Q: The target is the quinol monooxygenase YgiN from Bacteroidota, possibly a single domain of it.

Target sequence: MHIYLTAFIKAAPGKEAALKDFLLNMVSESKKEAACLRYDLQEEVGQPGSFIFHELWESEEGLTAHNSTPHIKAFAAEAPNLLGAPVQIIKGHLVTK

Starting binder: QKFSPFWQRRLREFLRKNPDVAERLREIKAAGLSDEDRLDAAFEIAKEAAKDSDIDELDLEFLFVVFIRSQ

This is the structural model for those sequences.
């Protein structure tokens, strides 16, 4: 069953550009994962440094494997230097066809 | 490495409320492991702790990075 995931990530003050660059690399690496069907990064209009991920995963197992990849571990290691707020993550299943 | 006050406050509060997890993290830090192995061990603890916590696994990983890399 496909998993839709939305994440909200906010840079610490002064870290907006560094976070953006880090997340763009993470997009590139995540798209190489076979289970990754979508990995779109947006920046909130009028809110530099406030980012939104829209992800689609083939399965819950594929998403679990993603969380153990080197690029996600690297993000976890750098996030305390880059983020100013907790990450919000919402998982959903499609209810339309 | 100096982390933001936001993450340091959340770490302090978490460790105070979770002394058994704090002890496990101190053991990992003292074990003479490489930085990569310390982080991997801490991330496994975060996965376990998230099952019993309202805090998301990723946020626990952030807190544990602060712990492992603090002097």
């Amino acid at each position: 069953m496909h998993i839709y995931l939305t994440a909200f990530i906010k840079a610490a003050p002064g870290k907006e550009a560094a976070l953006k660059d880090f997340l763009l690399n993470m997009v590139s690496e995540s798209k190489k994962e076979a289970a990754c069907l979508r990995y779109d990064l947006q920046e909130e209009v009028g809110q530099p440094g406030s980012f939104i991920f829209h992800e689609l995963w083939e399965s819950e197992e594929g998403l679990t494997a993603h969380n153990s990849t080197p690029h996600i571990k690297a993000f976890a290691a750098e996030a305390p230097n880059l983020l100013g707020a907790p990450v919000q993550i919402i998982k959903g299943h499609l209810v339309t066809k | 490495q100096k982390f933001s006050p936001f993450w340091q406050r959340r770490l302090r509060e978490f460790l105070r409320k979770n002394p058994d997890v704090a002890e496990r993290l101190r053991e990992i830090k003292a074990a003479g492991l490489s930085d990569e192995d310390r982080l991997d061990a801490a991330f496994e603890i975060a996965k376990e702790a998230a099952k019993d916590s309202d805090i998301d696994e990723l946020d626990l990983e952030f807190l544990f990075v602060v712990f492992i890399r603090s002097q």

A: All structures and binding effects here are computed predictions, not measurements.

Q: The first trial is W7S, in the binder's first helix. Trp7 lies against target Pro80 and Ala85 and hydrogen-bonds to the Leu83 backbone. What happens?

A: It comes out far behind in the prediction, with no reliable bound arrangement. Serine is probably too small to replace the indole's surface or reach that backbone.

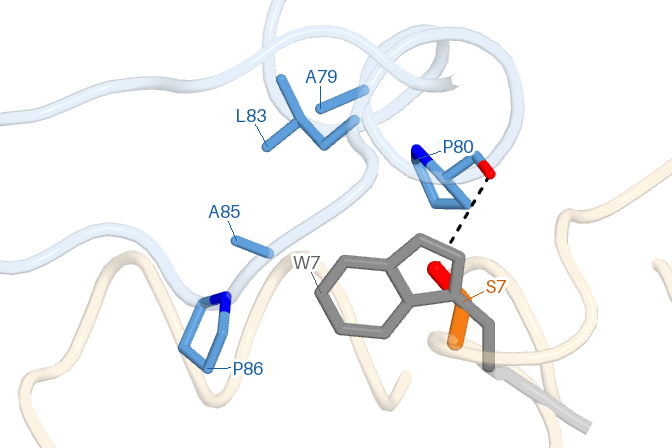
W7S near target Pro80, Leu83 and Ala85, with the old side chain gray, the new one orange and target residues blue. Here and below, any dashes link polar atoms that lie close in one sampled model; a bond that most other predictions lack is treated as absent in the text.

Q: What about F62I in helix 4, where Phe62 touches target Phe75, Ala76, Ala79, Pro80, Leu83 and Val87?

A: This comes out far ahead and becomes the running best. Ile62 touches just Ala76, Ala79 and Pro80, and binder Asp40 loses its salt bridge to target Lys73. However, binder Trp7 gains a hydrogen bond to the Pro80 backbone, Arg10 reaches target Pro86, and Leu58 meets target Phe75. A smaller hydrophobic side chain may let its neighbours settle better.

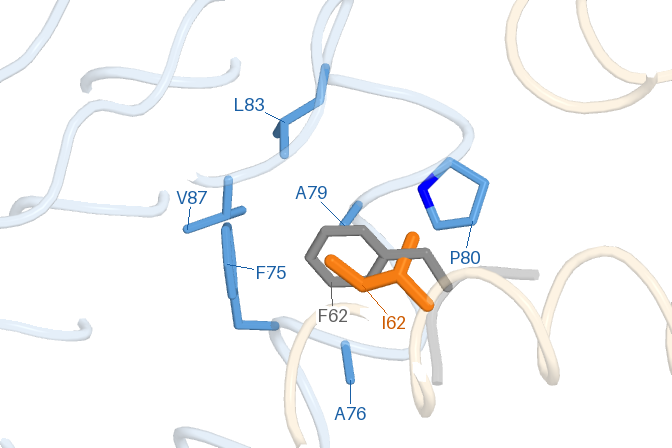
F62I with target Phe75, Ala76, Ala79, Pro80, Leu83 and Val87.

Q: Next come W7F, R10M and V65Y. Trp7 bonds to the backbone of target Pro80 and Leu83, Arg10 touches Pro86, and Val65 touches Ala77 and Pro80.

A: The prediction puts them far behind. Phe7 retains nonpolar contact but its ring cannot donate a hydrogen bond. Met10 still meets Pro86, while Tyr65 keeps only Ala77. Binder Arg69 also loses its bond to the Ala77 backbone. Lost hydrogen bonds are a plausible cause, though no mutation is isolated.

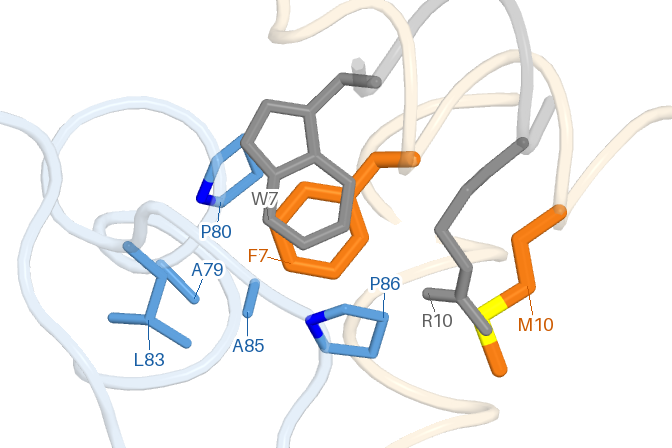
W7F and R10M with target Pro80, Leu83 and Pro86.

Q: And E57R, I62F and R69W, all in helix 4? Glu57 pairs with target Lys73, Ile62 touches Ala76, Ala79 and Pro80, and Arg69 bonds to the Ala77 backbone.

A: Together they fall far behind. Arg57 only grazes target Asn67 and Ser68, and Trp69 finds no lasting partner. Phe62 regains its broad contact as Trp7 loses its bond to Pro80. Restoring phenylalanine probably hurts, given the earlier trial, and the lost polar contacts may add to it.

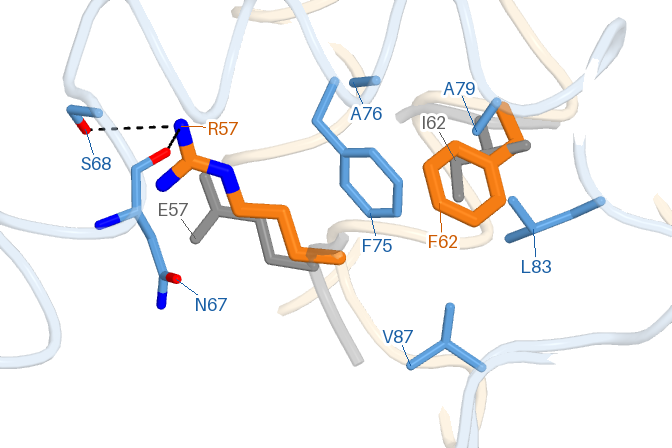
I62F and E57R with target Asn67, Ser68, Phe75, Ala76 and Leu83.

Q: How about W7A with E61R? Trp7 holds target Pro80 and Leu83, and Glu61 forms a salt bridge with Lys73.

A: The pair comes out far behind in the prediction. Ala7 makes no stable contact, while Arg61 bonds to the target Asn67 backbone and touches Ala76. Given the serine result, losing the indole is the likelier cause.

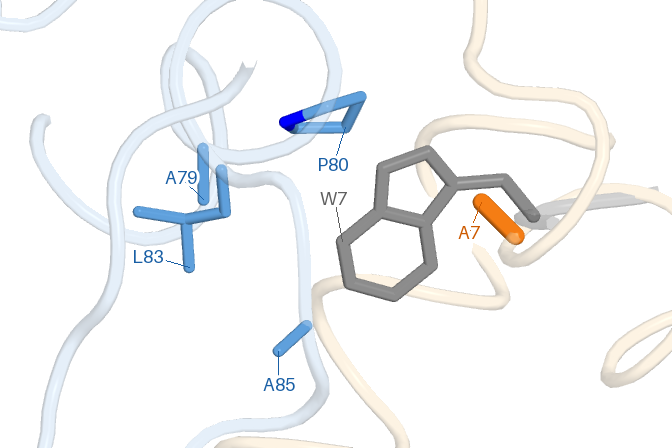
W7A with target Ala79, Pro80, Leu83 and Ala85.

Q: Now F3V and K47Q. Phe3, in the binder's opening loop, rests on target Pro80, and Lys47 in helix 3 just brushes Ser68.

A: This also lands far behind. Gln47 brushes Ser68 as before, but Val3 hardly reaches Pro80. Hydrogen bonds from binder Gln1 to target Asn81 and from Trp7 to Pro80 disappear. Aromatic rings sit well against proline, so Phe3 may steady this end of the binder.

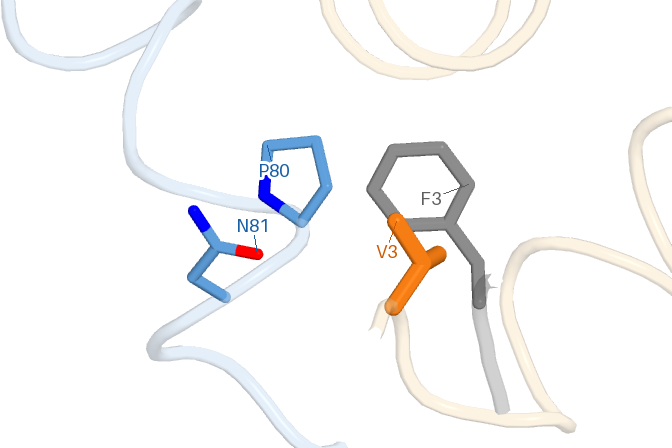
F3V with target Pro80 and Asn81.

Q: What of F6L and F43M? Phe6 lies along target Gly84, Ala85 and Pro86, and Phe43 against Lys73 and Ala76.

A: They come out about level, and the running best stays. Leu6 keeps Ala85 and Pro86, and Met43 adds target Ala77, although binder Trp7 and Asp59 lose their bonds to the target backbone at Leu83 and Val87. Neither ring seems essential, unless opposing effects cancel.

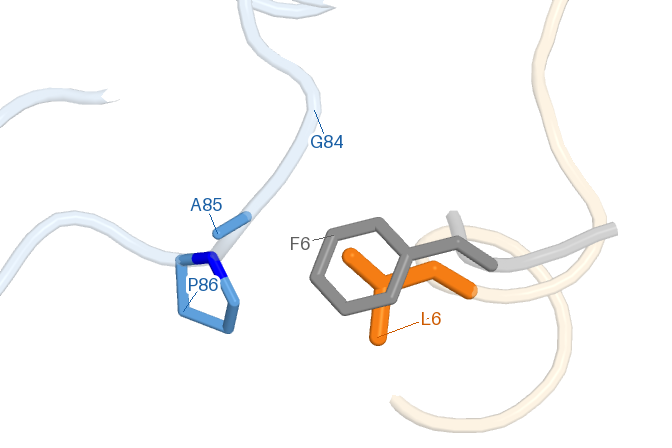
F6L with target Gly84, Ala85 and Pro86.

Q: Then F3V, I62T and V66I? All the old residues touch target Pro80, and Ile62 also meets Ala76 and Ala79.

A: The prediction places this far behind. Val3 scarcely touches Pro80, Thr62 loses Ala76, and Ile66 stays on Pro80. The same hydrogen bonds vanish as in the earlier F3V trial, which points toward that mutation. A polar threonine may also suit this nonpolar patch poorly.

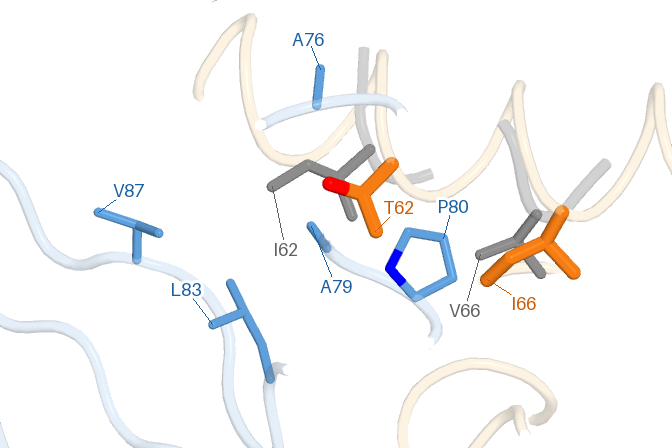
I62T and V66I with target Ala76, Ala79 and Pro80.

Q: Next are S4T, D59N and E61R. Ser4 has no lasting target contact, Asp59 bonds to the target Val87 backbone, and Glu61 pairs with Lys73.

A: These come out ahead and are all carried forward. Thr4 stays off the target, Asn59 keeps the Val87 bond and adds Pro86, and Arg61 trades the salt bridge for the Asn67 backbone and Ala76. Binder Trp7 gains Ala85 but loses its Pro80 bond. A neutral amide may be easier to bury than aspartate, though the credit cannot be divided.

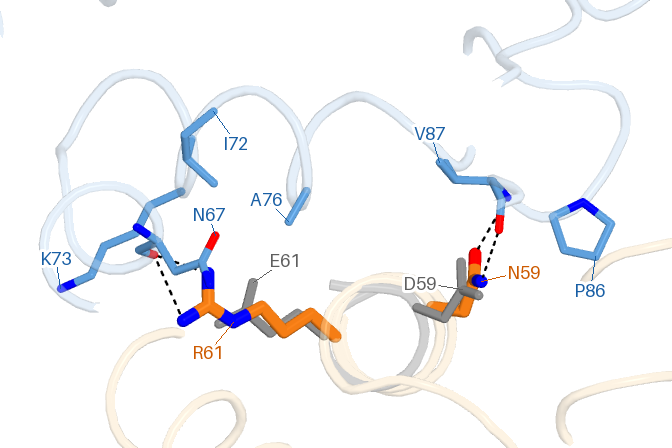
D59N and E61R with target Asn67, Lys73, Ala76, Pro86 and Val87.

Q: What do F6A and E27K do? Phe6 touches target Ala85 and Pro86, while Glu27 in helix 2 is away from the interface.

A: They move ahead in the prediction, giving a new running best. Neither new residue has a stable target contact, so contacts do not explain the gain. Alanine's liking for helices or the altered surface charge could contribute.

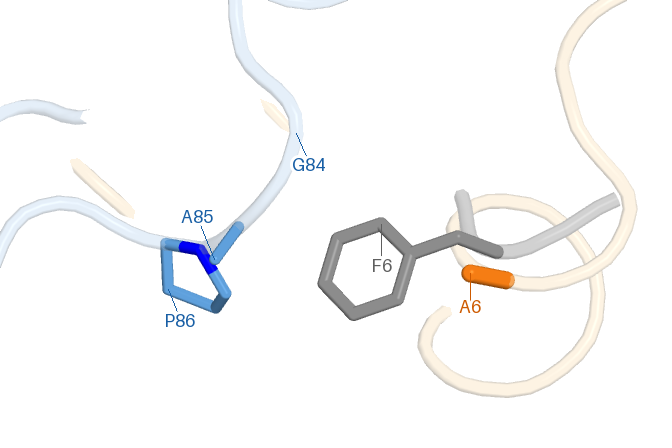
F6A with target Gly84, Ala85 and Pro86.

Q: And K2N with F14Y, in the opening loop and helix 1? Neither old residue holds the target.

A: The result is about level, so they are not kept. The new residues also stay clear of the target, which probably explains the tolerance.

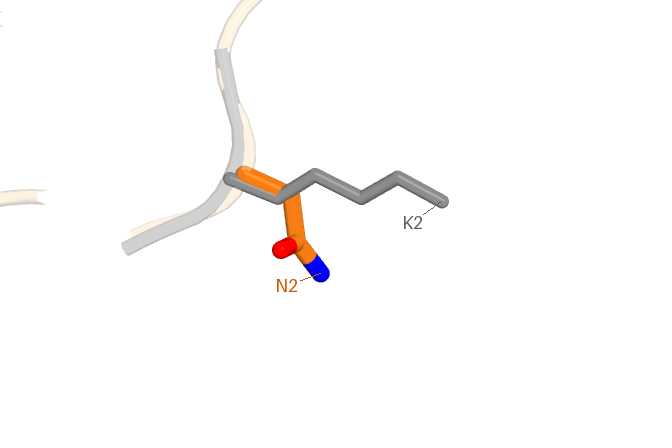
K2N, with no target residue near enough to draw.

Q: What about A50S, at a helix 3 position with no lasting target contact?

A: The prediction is essentially unchanged, and Ala50 stays. Serine's small hydroxyl finds no target partner.

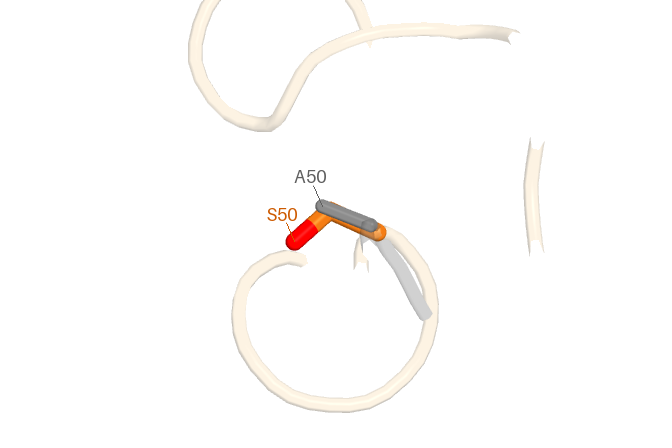
A50S, with no target residue close by.

Q: Now W7A alone. Trp7 touches target Pro80, Leu83, Ala85 and Pro86 and bonds to the Leu83 backbone.

A: It comes out behind. Ala7 loses those contacts, and binder Gln1 lets go of target Asn81. This isolates the mutation and suggests that the indole anchors the binder on this loop.

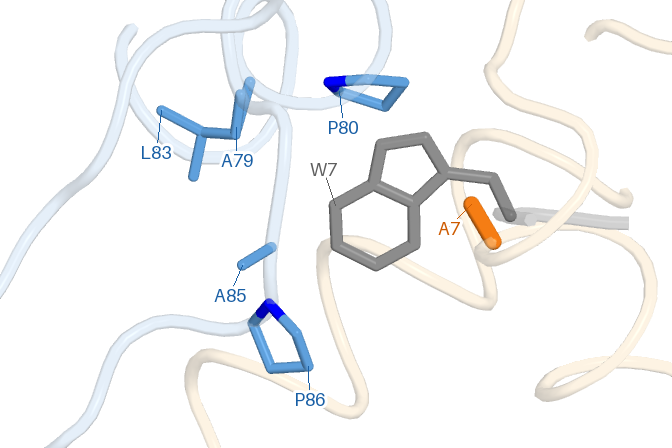
W7A with target Pro80, Leu83, Ala85 and Pro86.

Q: How do E44D in helix 3 and L63I in helix 4 fare? Neither old residue has a steady target partner.

A: They fall behind in the prediction. Neither new residue contacts the target. Binder Asp40 regains target Lys73, but Gln1 loses Asn81 and Leu58 loses Ala76. The cause seems indirect, perhaps because aspartate and isoleucine favor helices less than the residues they replace.

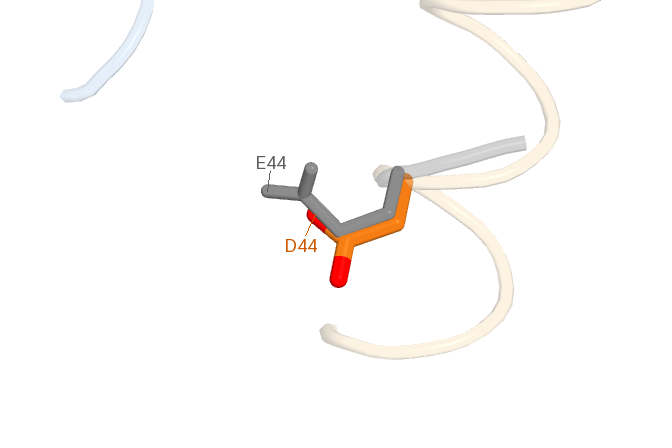
E44D, with no target residue in drawing range.

Q: And K2N, W7A and D52T? Lys2 and Asp52 are off the interface, while Trp7 covers the target from Pro80 into the following loop.

A: This trial comes out behind. Asn2 grazes target Pro80 and Asn81, and Ala7 and Thr52 make no lasting contact. W7A alone also fell behind, so it is probably enough to explain this.

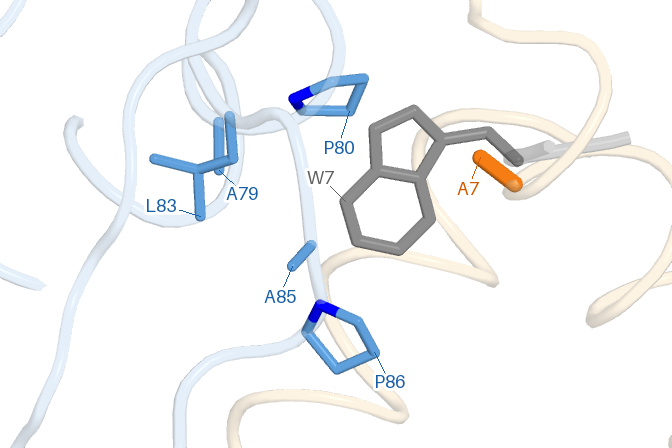
W7A beside target Ala79, Pro80, Leu83, Ala85 and Pro86.

Q: What about R10V and K17E in helix 1? Arg10 rests on target Pro86, and Lys17 has no target partner.

A: The prediction puts them behind. Neither new residue holds the target. Valine is probably too short to reach Pro86, though the charge reversal may also matter.

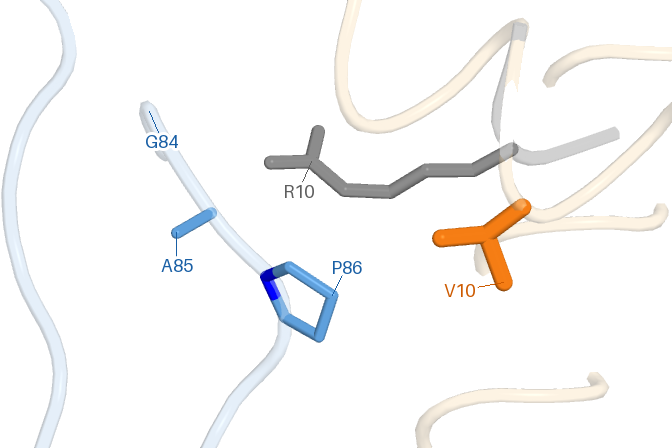
R10V with target Gly84, Ala85 and Pro86.

Q: Which design is best overall?

A: The one carrying S4T, F6A, E27K, D59N, E61R and F62I, which comes out far ahead of the start, with a confidently predicted interface.

Its sequence: QKFTPAWQRRLREFLRKNPDVAERLRKIKAAGLSDEDRLDAAFEIAKEAAKDSDIDELNLRILFVVFIRSQ

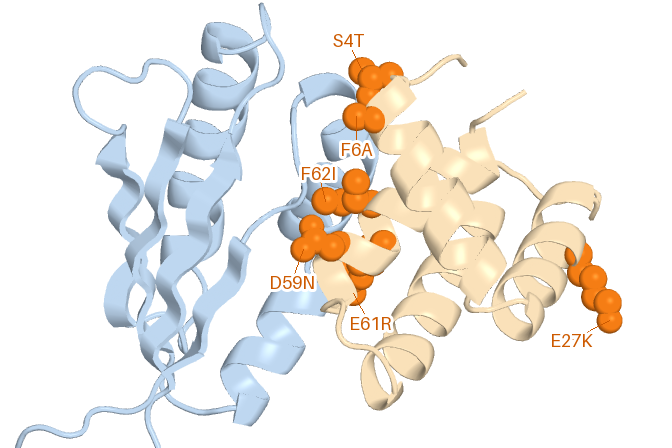
The final complex, with the target pale blue, the binder pale orange and side chains that differ from the start as orange spheres.

Q: What does this target want from a binder?

A: The predictions favor nonpolar cover around target Pro80, edged with hydrogen bonds to the target backbone. Binder Trp7 supplies both. Phe3, Val65 and Val66 also rest on Pro80, and position 62 does better with isoleucine than with bulkier phenylalanine. Leu58 covers target Phe75, Ala76, Val87 and Ile89, Phe43 lies on Lys73 and Ala76, and the long Arg10 reaches Pro86.

The favored design bonds Asn59, Arg61 and Arg69 to the target backbone at Val87, Asn67 and Ala77, and Gln1 to Asn81, though none of these was tested alone. An aromatic at position 6 and salt bridges to target Lys73 appear dispensable. The predictions argue most clearly against shrinking Trp7 or restoring Phe62, and more tentatively against shortening Phe3 or Arg10, or making position 62 polar.